# Mutational analysis of a minibinder against shikimate kinase

The target, shikimate kinase from Pseudomonadota, had the sequence: MLDLKRSVVLVGMMGCGKTAIGSRLAIAAEMPFVDLDNLIEENEKMSVNEIFEKYGEDYFRKKERQAIDDVLNSKLCILATGGGAFMNYNTRQLIKKLGISVYIRADYDVLLERVVRKNTRPLLENGDKGKILKELMDKRCPIYEEADITVDSSESVHEDVVNKIIEELSGRLEKAEC

The starting design, a minibinder of 76 residues, had the sequence: SDKERKDLIEFILKLFKEYKISPKDAEEFLKKVKKIPASQNHKVLRLAKKFAEKKNPKFEEYKEDLKEYFRMVYLD

The predicted pose of the binder on its target:
Amino acid sequence: MLDLKRSVVLVGMMGCGKTAIGSRLAIAAEMPFVDLDNLIEENEKMSVNEIFEKYGEDYFRKKERQAIDDVLNSKLCILATGGGAFMNYNTRQLIKKLGISVYIRADYDVLLERVVRKNTRPLLENGDKGKILKELMDKRCPIYEEADITVDSSESVHEDVVNKIIEELSGRLEKAEC
Amino acid sequence: SDKERKDLIEFILKLFKEYKISPKDAEEFLKKVKKIPASQNHKVLRLAKKFAEKKNPKFEEYKEDLKEYFRMVYLD
């Protein structure tokens, strides 16, 4: 049904559902699903945490951008990115050139609940995680809004979000034919 | 950036307090951090891990809190 000429690149905050929504979207679109962090780990033969700790942020972002460039030039896919990937200007320009970016937006309260659920340790109290999340959202969300498509996932199950993304992609194909 | 360094140090000092690392050890940590360029926050992470390893019987929990912070700020 969908005849996409470009890959779809999912962006958004931690907890917004990029992997779960991305894998479902890939099935519906009959396209491969690629998790960017897994791709980087395969290329570097170490975890993304180990890459950052050993070589630092600048090295990690360079490898991240290289992986995006390689995969988007080699095949049509649904690519899920880490939360920081879209923050780099050169990476955003690369994504604009080679793909269709989709911001999976969720409210602070929804994201906080999902982040808190992952970690039951009392040493990072909900207040501390909430402050970190809020500050990151303040920095990142205006930039995620530069994505080609924005869908709200706050009150939706994954299948509904996938359907919203498909509707947006279909509308863009119809406009391009006109 | 200078803000990223400041935020990182504030978080590490919170962990030092929570994991009962002494003010003297925290002061030693801060002196060593001043020698680390602002572009190399991964070295601050490594230094913080070494401090906790020597001083805190709950080192694995501390290490996980540091890992989670860096994942939230830099990776996720």
């Amino acid at each position: 049904m969908l005849d996409l000429k470009r890959s779809v690149v999912l962006v958004g905050m931690m907890g917004c559902g990029k992997t779960a929504i991305g894998s479902r979207l890939a099935i519906a679109a009959e396209m491969p699903f690629v998790d960017l962090d897994n791709l980087i780990e395969e290329n570097e033969k170490m975890s993304v945490n180990e890459i950052f700790e050993k070589y630092g942020e600048d090295y990690f972002r360079k490898k991240e951008r290289q992986a995006i460039d390689d995969v988007l030039n080699s095949k049509l896919c649904i690519l899920a990115t880490g939360g920081g990937a879209f923050m780099n200007y050169n990476t955003r320009q690369l994504i604009k050139k080679l793909g269709i970016s989709v911001y999976i937006r969720a409210d602070y309260d929804v994201l906080l609940e999902r982040v808190v659920r992952k970690n039951t340790r009392p040493l990072l109290e909900n207040g501390d995680k909430g402050k970190i999340l809020k500050e990151l959202m303040d920095k990142r969300c205006p930039i995620y809004e530069e994505a080609d498509i924005t869908v709200d996932s706050s009150e939706s199950v994954h299948e509904d979000v996938v359907n919203k993304i498909i509707e947006e992609l279909s509308g863009r194909l119809e406009k391009a034919e006109c | 950036s200078d803000k990223e360094r400041k935020d990182l140090i504030e978080f590490i000092l919170k962990l030092f307090k929570e994991y009962k690392i002494s003010p003297k050890d925290a002061e030693e940590f801060l002196k060593k951090v001043k020698k680390i360029p602002a572009s190399q926050n991964h070295k601050v992470l490594r230094l913080a891990k070494k401090f906790a390893e020597k001083k805190n019987p709950k080192f694995e929990e501390y290490k996980e809190d540091l890992k989670e912070y860096f994942r939230m700020v830099y990776l996720d």

The site combined helical and loop surfaces of the target. One side, formed by V48, N49, F52, E53, E57 and F60, faced binder helices 3 and 4. On the other, the target loop from R121 to L124 and the helix bearing D128, K129 and I132 faced binder helices 1 and 4. The binder's C-terminal residues reached target M14, R61 and R140. All structures and changes in binding described here were calculated, and none was measured.

## 1. Positions 49 and 65

The first mutant combined K to Y at position 49 with D to E at position 65, and was predicted to bind more tightly than the starting design. On helix 3, binder K49 had formed a salt bridge with target E53; the tyrosine lay against the same glutamate and hydrogen-bonded to it. On helix 4, binder D65 had touched target R121 and L123, whereas the longer glutamate touched only L123. Binder K4 was not yet present and E4 remained acidic, gaining a salt bridge with target K139. Neither mutation could be credited separately, and both were carried forward.

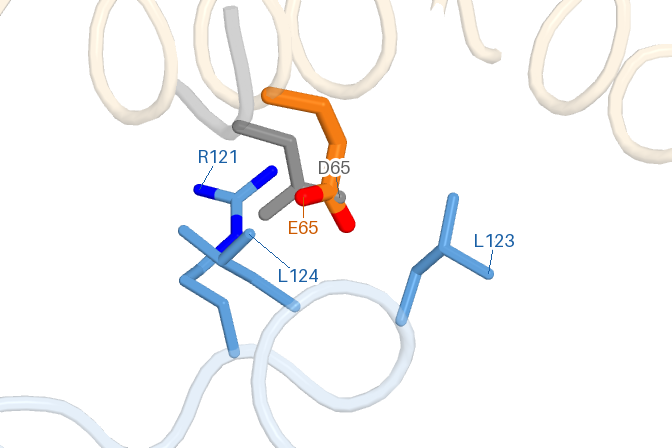
D to E at binder position 65 near target R121, L123 and L124, with the old side chain in gray, the new one in orange and target residues in blue. The close-ups each come from a single predicted structure, whose polar contacts are dashed; only those that persist from model to model count as bonds in the text.

## 2. Position 45

Mutating L to F at position 45 decreased predicted affinity relative to the best design so far. Both side chains rested against target E53 from helix 3, so the contacts did not explain the loss. The larger, rigid ring may have been harder to accommodate. Leucine was retained.

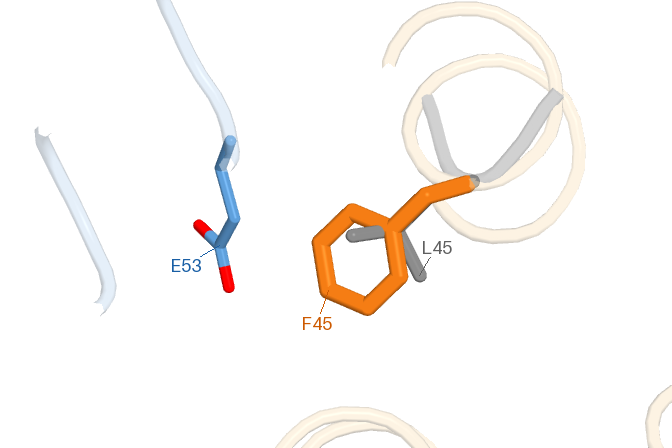
L to F at binder position 45, beside target E53.

## 3. Position 71

With R to I at position 71, computed binding went down. The binder's arginine, on helix 4, had hydrogen-bonded to target N49, which the isoleucine only grazed, and binder Y74 also lost contact with target E57. A short hydrocarbon side chain cannot donate a hydrogen bond, so the position probably benefited from arginine's reach and polar tip. R71 was kept.

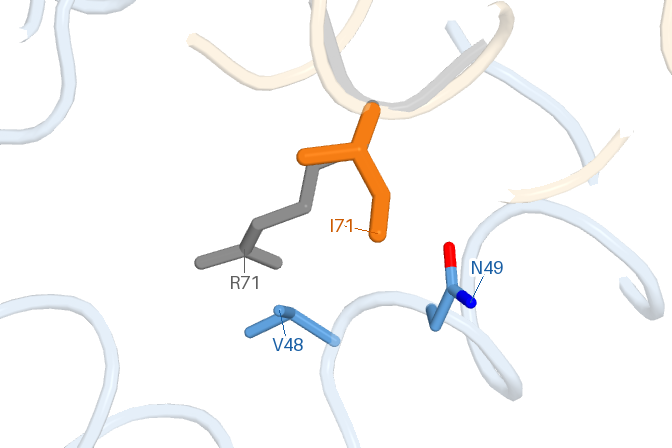
R to I at binder position 71, with target V48 and N49.

## 4. Position 64

The mutation E to W at position 64 left predicted affinity essentially unchanged. The glutamate on helix 4 had lain against target R121, and the tryptophan lay against neighbouring P122 instead. Exchanging one loop contact for another apparently brought no net benefit, despite the much larger nonpolar surface, and the mutation was not adopted.

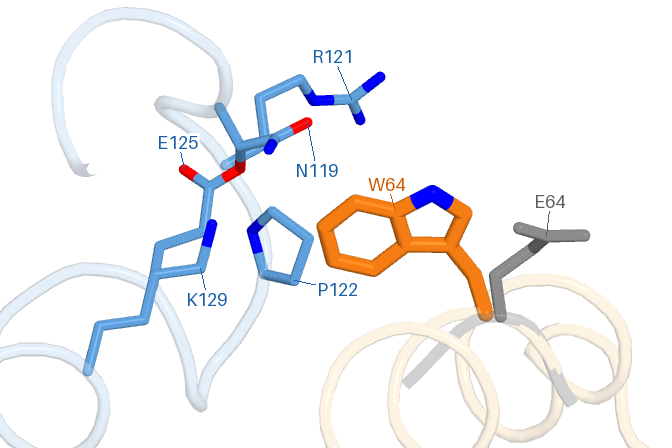
E to W at binder position 64, near target R121 and P122.

## 5. Positions 65, 71 and 72

A mutant carrying E to M at position 65, R to Y at position 71 and M to E at position 72 was predicted to bind far more weakly. It could not be placed reliably on the target, so only the former contacts were informative. On helix 4, E65 had touched target L123, R71 had hydrogen-bonded to target N49, and M72 had nestled against target M14, K129 and I132. Placing a carboxylate in that largely nonpolar setting may have been costly, as may losing the arginine, but the effects were not separable. The mutant was discarded.

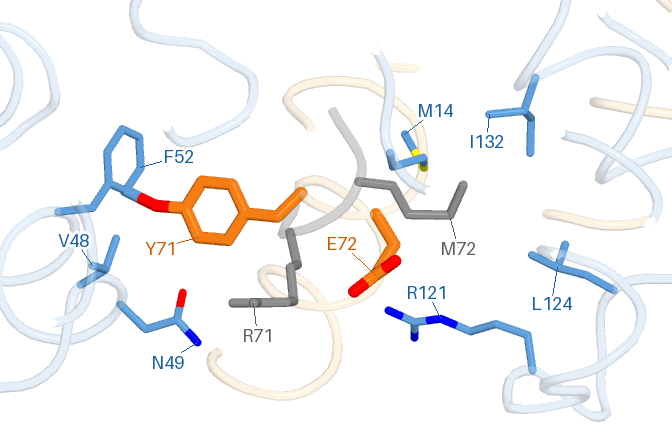
M to E at binder position 72 and R to Y at position 71, with target residues including M14, N49 and I132.

## 6. Positions 11, 42 and 70

Computed binding went down sharply with F to K at position 11, H to I at position 42 and F to R at position 70. No dependable bound arrangement emerged. Binder F11 had covered target L124, H42 had lain across target F52, E53, Y55 and G56, and F70 had met target F52. Charged side chains are poor substitutes for rings against leucine and phenylalanine, which offered a plausible cause, although the loss of histidine could also have contributed. None of these mutations was kept.

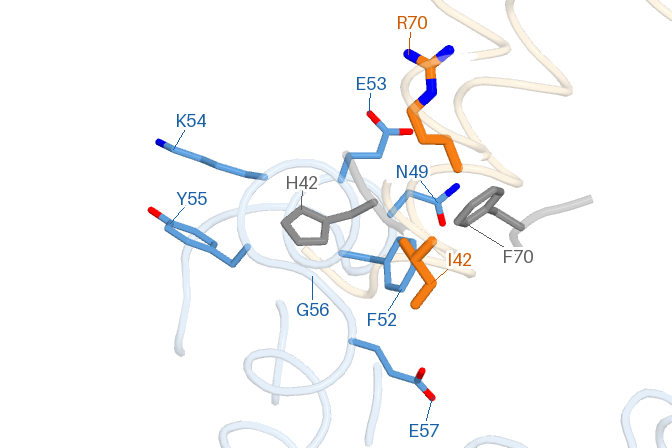
H to I at binder position 42 and F to R at position 70, superimposed on the earlier design's pose near target N49, F52 and E53.

## 7. Position 70

The single mutation F to I at position 70 greatly increased predicted affinity. Like the phenylalanine, the isoleucine sat against target F52, but its surroundings changed. Binder K67 gained contact with target N49, including a backbone hydrogen bond, and binder R46 came to rest against target E53. The E4 salt bridge to target K139 was lost, as were hydrogen bonds from Y49 to target E53 and from V73 to target R140. The smaller side chain may have let helix 4 settle more closely while preserving a nonpolar partner for F52. This mutant became the best design so far.

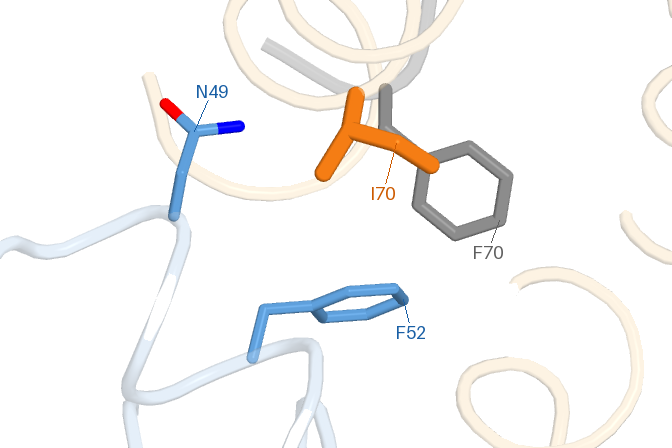
F to I at binder position 70, beside target N49 and F52.

## 8. Positions 45 and 67

Combining L to K at position 45 with K to R at position 67 produced a large decrease in predicted affinity, and the binder's placement became uncertain. Binder L45 had been in contact with target F52 and E53, and K67 with target N49. Although lysine might seem a natural partner for E53, it also brought a charge toward the F52 ring. The bulkier arginine tip could equally have disturbed the fit at N49. Both mutations were dropped.

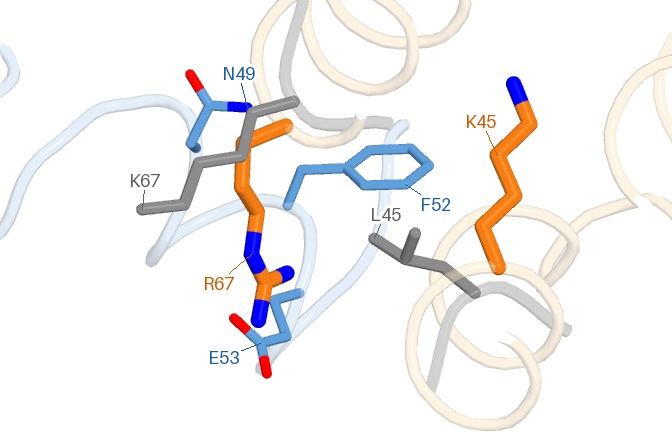
K to R at binder position 67 and L to K at position 45, overlaid on the earlier design's pose with target N49, F52 and E53.

## 9. Positions 18, 55 and 74

The mutations E to K at position 18, K to F at position 55 and Y to F at position 74 together sent computed binding steeply down. Binder E18, on helix 1, had lacked a persistent target contact, and the lysine merely brushed target L123. Loop position 55 had no lasting contact in either form. On helix 4, F74 kept the contact with target F52 and the backbone hydrogen bond to R61, but lost E57. These modest differences did not account for so large a decline, and the mutant was set aside.

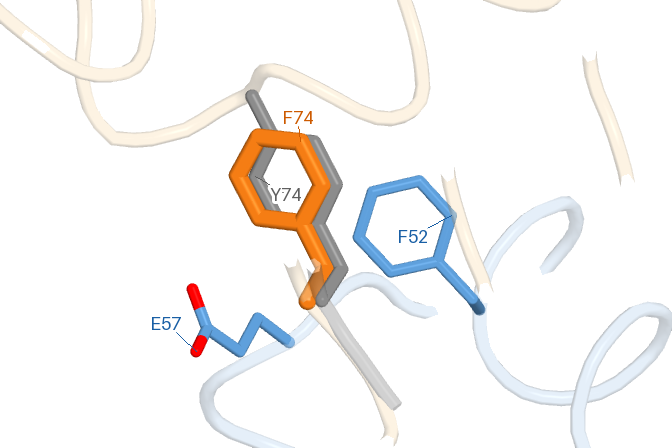
Y to F at binder position 74, with target F52 and E57.

## 10. Position 74

On its own, Y to F at position 74 made no appreciable difference to predicted affinity. The ring again lost target E57 while retaining F52, and the backbone still bonded to R61. The tyrosine hydroxyl therefore seemed dispensable, suggesting that the preceding loss involved position 18, position 55 or the combination. The best design so far was unchanged.

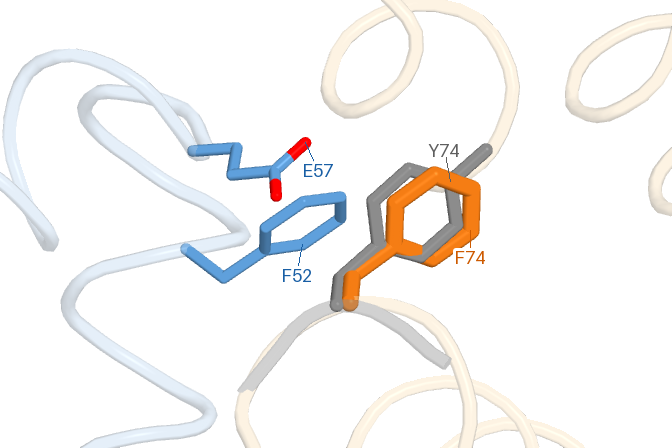
Y to F at binder position 74, next to target F52 and E57.

## 11. Positions 23, 64 and 74

A mutant with P to E at position 23, E to S at position 64 and Y to F at position 74 was predicted to bind about as tightly as the best design so far. Position 23, on helix 2, stayed clear of the target, and F74 behaved as before. Binder E64 had no stable contact in this background, whereas the serine hydrogen-bonded to target R121. Such a bond may offer little when water can satisfy both partners. The mutations were not carried forward.

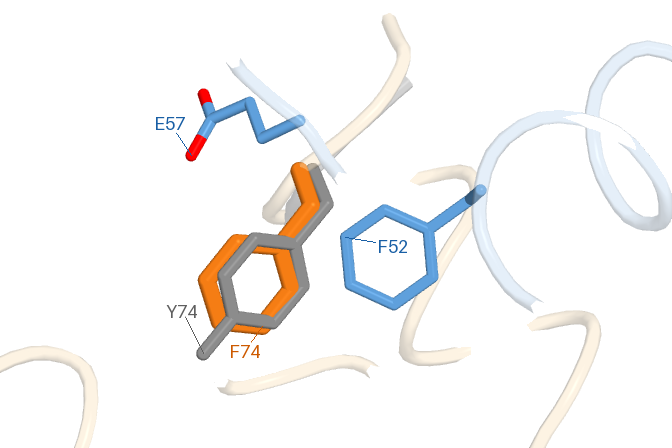
Y to F at binder position 74, shown against target F52 and E57.

## 12. Positions 68, 70 and 74

Predicted affinity decreased greatly with E to A at position 68, I to Q at position 70 and Y to F at position 74. Binder E68 had leaned on target L124 and K129 and formed a salt bridge with the latter; alanine only skimmed R121 and L124. Binder Q70 still met target F52 and added hydrogen bonds to N49 and E53, but binder L45 and R46 lost their close contact with E53, and K67 its hydrogen bond to N49. Since the mutation at 74 had been neutral alone, the likelier causes were lost bulk at 68, a polar group beside F52, or both. The mutant was rejected.

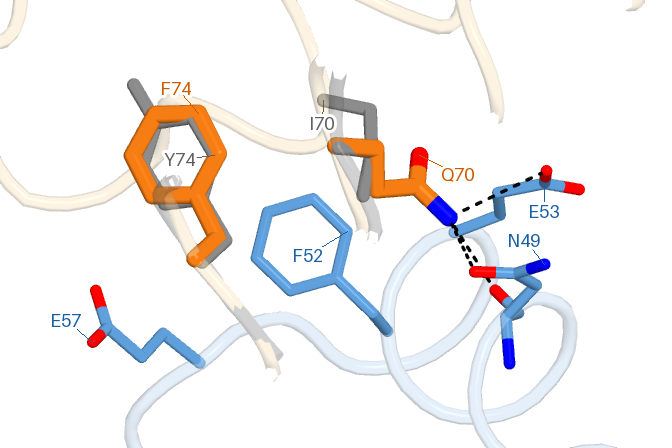
Y to F at binder position 74 and I to Q at position 70, with target N49, F52, E53 and E57.

## 13. Position 45

Computed binding held steady after mutation of L to V at position 45. The shorter side chain kept target F52 but no longer reached E53, to which binder Y49 regained a hydrogen bond. Taken with the phenylalanine and lysine mutants, this suggested a preference for a modestly sized aliphatic residue. Leucine remained in place.

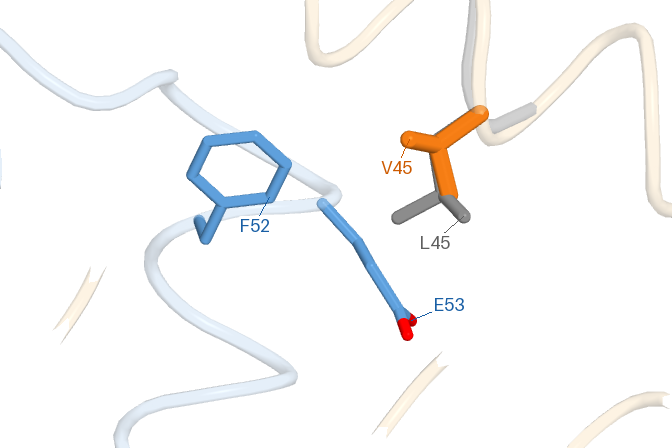
L to V at binder position 45, near target F52 and E53.

## 14. Positions 67, 69 and 74

The mutant bearing K to I at position 67, Y to R at position 69 and Y to F at position 74 was predicted to bind much more weakly, with no trustworthy model of the complex. Binder K67 had engaged target N49, and Y69 had rested on target I132. Arginine at 69 replaced an aromatic partner for that isoleucine with a positive charge near target K129, while the branched isoleucine at 67 may have fitted poorly. Either could have contributed, and the mutant was not retained.

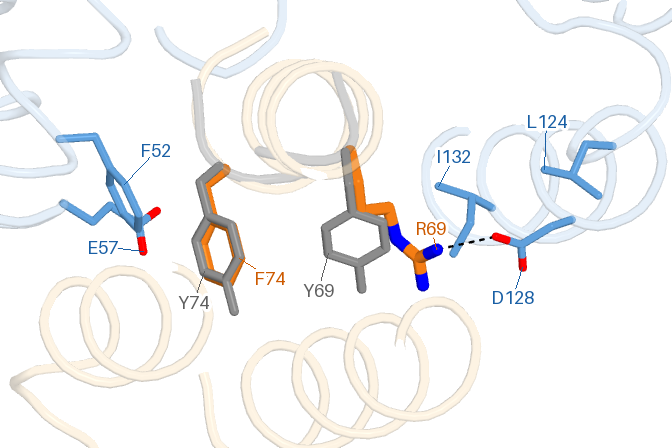
Y to F at binder position 74 and Y to R at position 69, with target residues including F52, L124 and I132.

## 15. Positions 4, 15 and 76

With E to Y at position 4, L to E at position 15 and D to Q at position 76, computed binding went far down. Binder Y4 removed a like-charge pairing with target E57 but made only glancing contact with K139. Binder L15 had touched target L123, a contact that glutamate did not maintain. The terminal Q76 kept target M14 and a backbone hydrogen bond to R140, but lost the aspartate's salt bridge with R140 and its hydrogen bonds to R61 and G84. New polar contacts with target R121 apparently did not compensate, and none of the mutations was adopted.

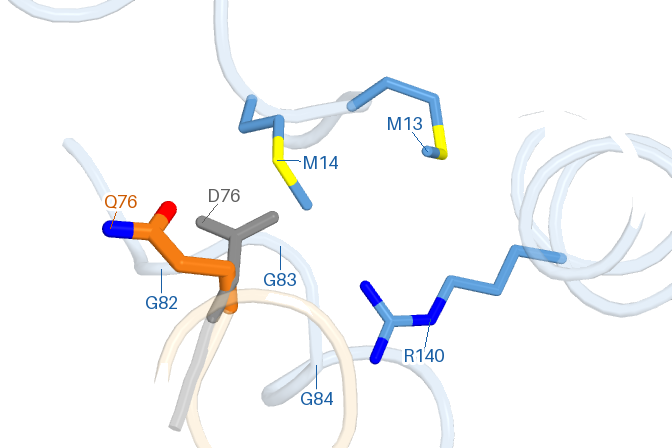
D to Q at binder position 76, among target M14, G82, G83, G84 and R140.

## 16. Position 11

Mutating F to A at position 11 caused a large decrease in predicted affinity. The phenylalanine on helix 1 had covered target L123 and L124, whereas alanine held no contact. Binder Y19 and Y69 picked up contacts with these leucines, seemingly without replacing the ring. This isolated mutation indicated that nonpolar bulk at position 11 mattered, and F11 was preserved.

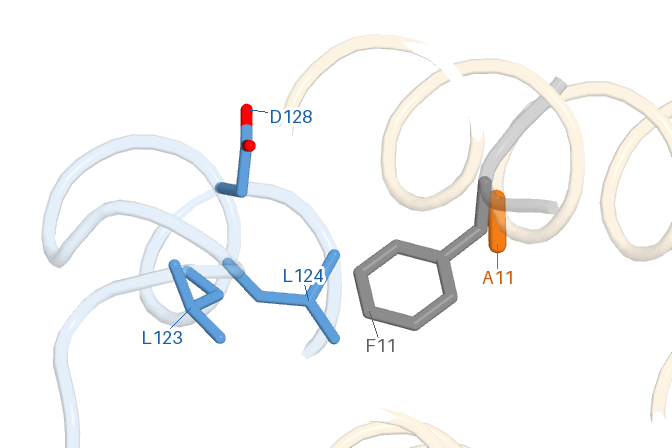
F to A at binder position 11, with target L123, L124 and D128.

## 17. Positions 4, 68 and 74

Predicted affinity increased with E to K at position 4, E to F at position 68 and Y to F at position 74. Binder K4 turned the like-charge pairing with target E57 into a salt bridge. Binder F68 gave up the salt bridge with target K129 and the contact with L124, but lay against V115 and K129, while F74 kept target F52, E57 and R61. Binder L15 gained target L124 and F11 gained I132, although M72 lost its previous partners. Better charge matching and added nonpolar contact were both plausible contributors, but neither was isolated. All three mutations were kept.

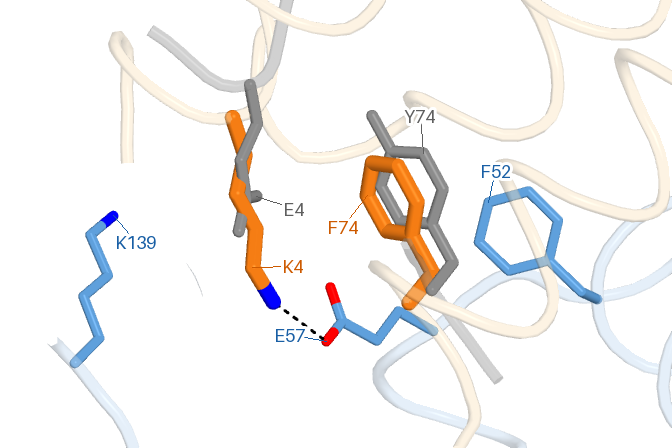
Y to F at binder position 74 and E to K at position 4, with target F52, E57 and K139.

## The resulting design and the preferences of the site

Mutant 17 was the best design overall and was predicted to bind far more tightly than the starting design, with a confidently modelled interface. It carried K4, Y49, E65, F68, I70 and F74.

Its sequence was: SDKKRKDLIEFILKLFKEYKISPKDAEEFLKKVKKIPASQNHKVLRLAYKFAEKKNPKFEEYKEELKFYIRMVFLD

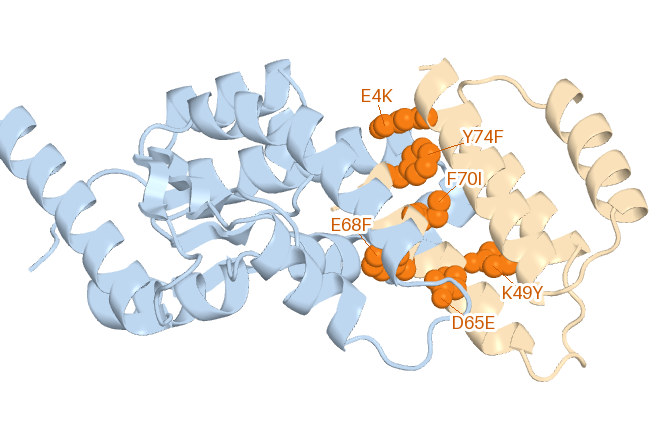
The final complex, with the target in pale blue, the binder in pale orange and side chains that differ from the start as orange spheres.

The predictions favored nonpolar coverage of both sides of the site. The clearest evidence from single mutations was for a large hydrophobic residue at binder position 11, over the target's L123 and L124 loop, and for compact isoleucine at position 70, against target F52. Leucine or valine suited position 45, and either tyrosine or phenylalanine served at 74. Binder L15, H42, F68, Y69, M72 and L75 completed the modelled surface, although their individual contributions were not established.

Among polar residues, the predictions favored arginine at binder position 71, which ultimately paired with target D37. Lysine at 4, opposite target E57, and glutamate at 65, near target K129, were supported only in combination with other mutations, and K67 and D76 were changed only in mutants predicted to bind far more weakly. The calculations argued against phenylalanine at 45 or 70 and alanine at 11, and, less directly, against charged or polar replacements at the nonpolar contacts, even when these offered extra hydrogen bonds.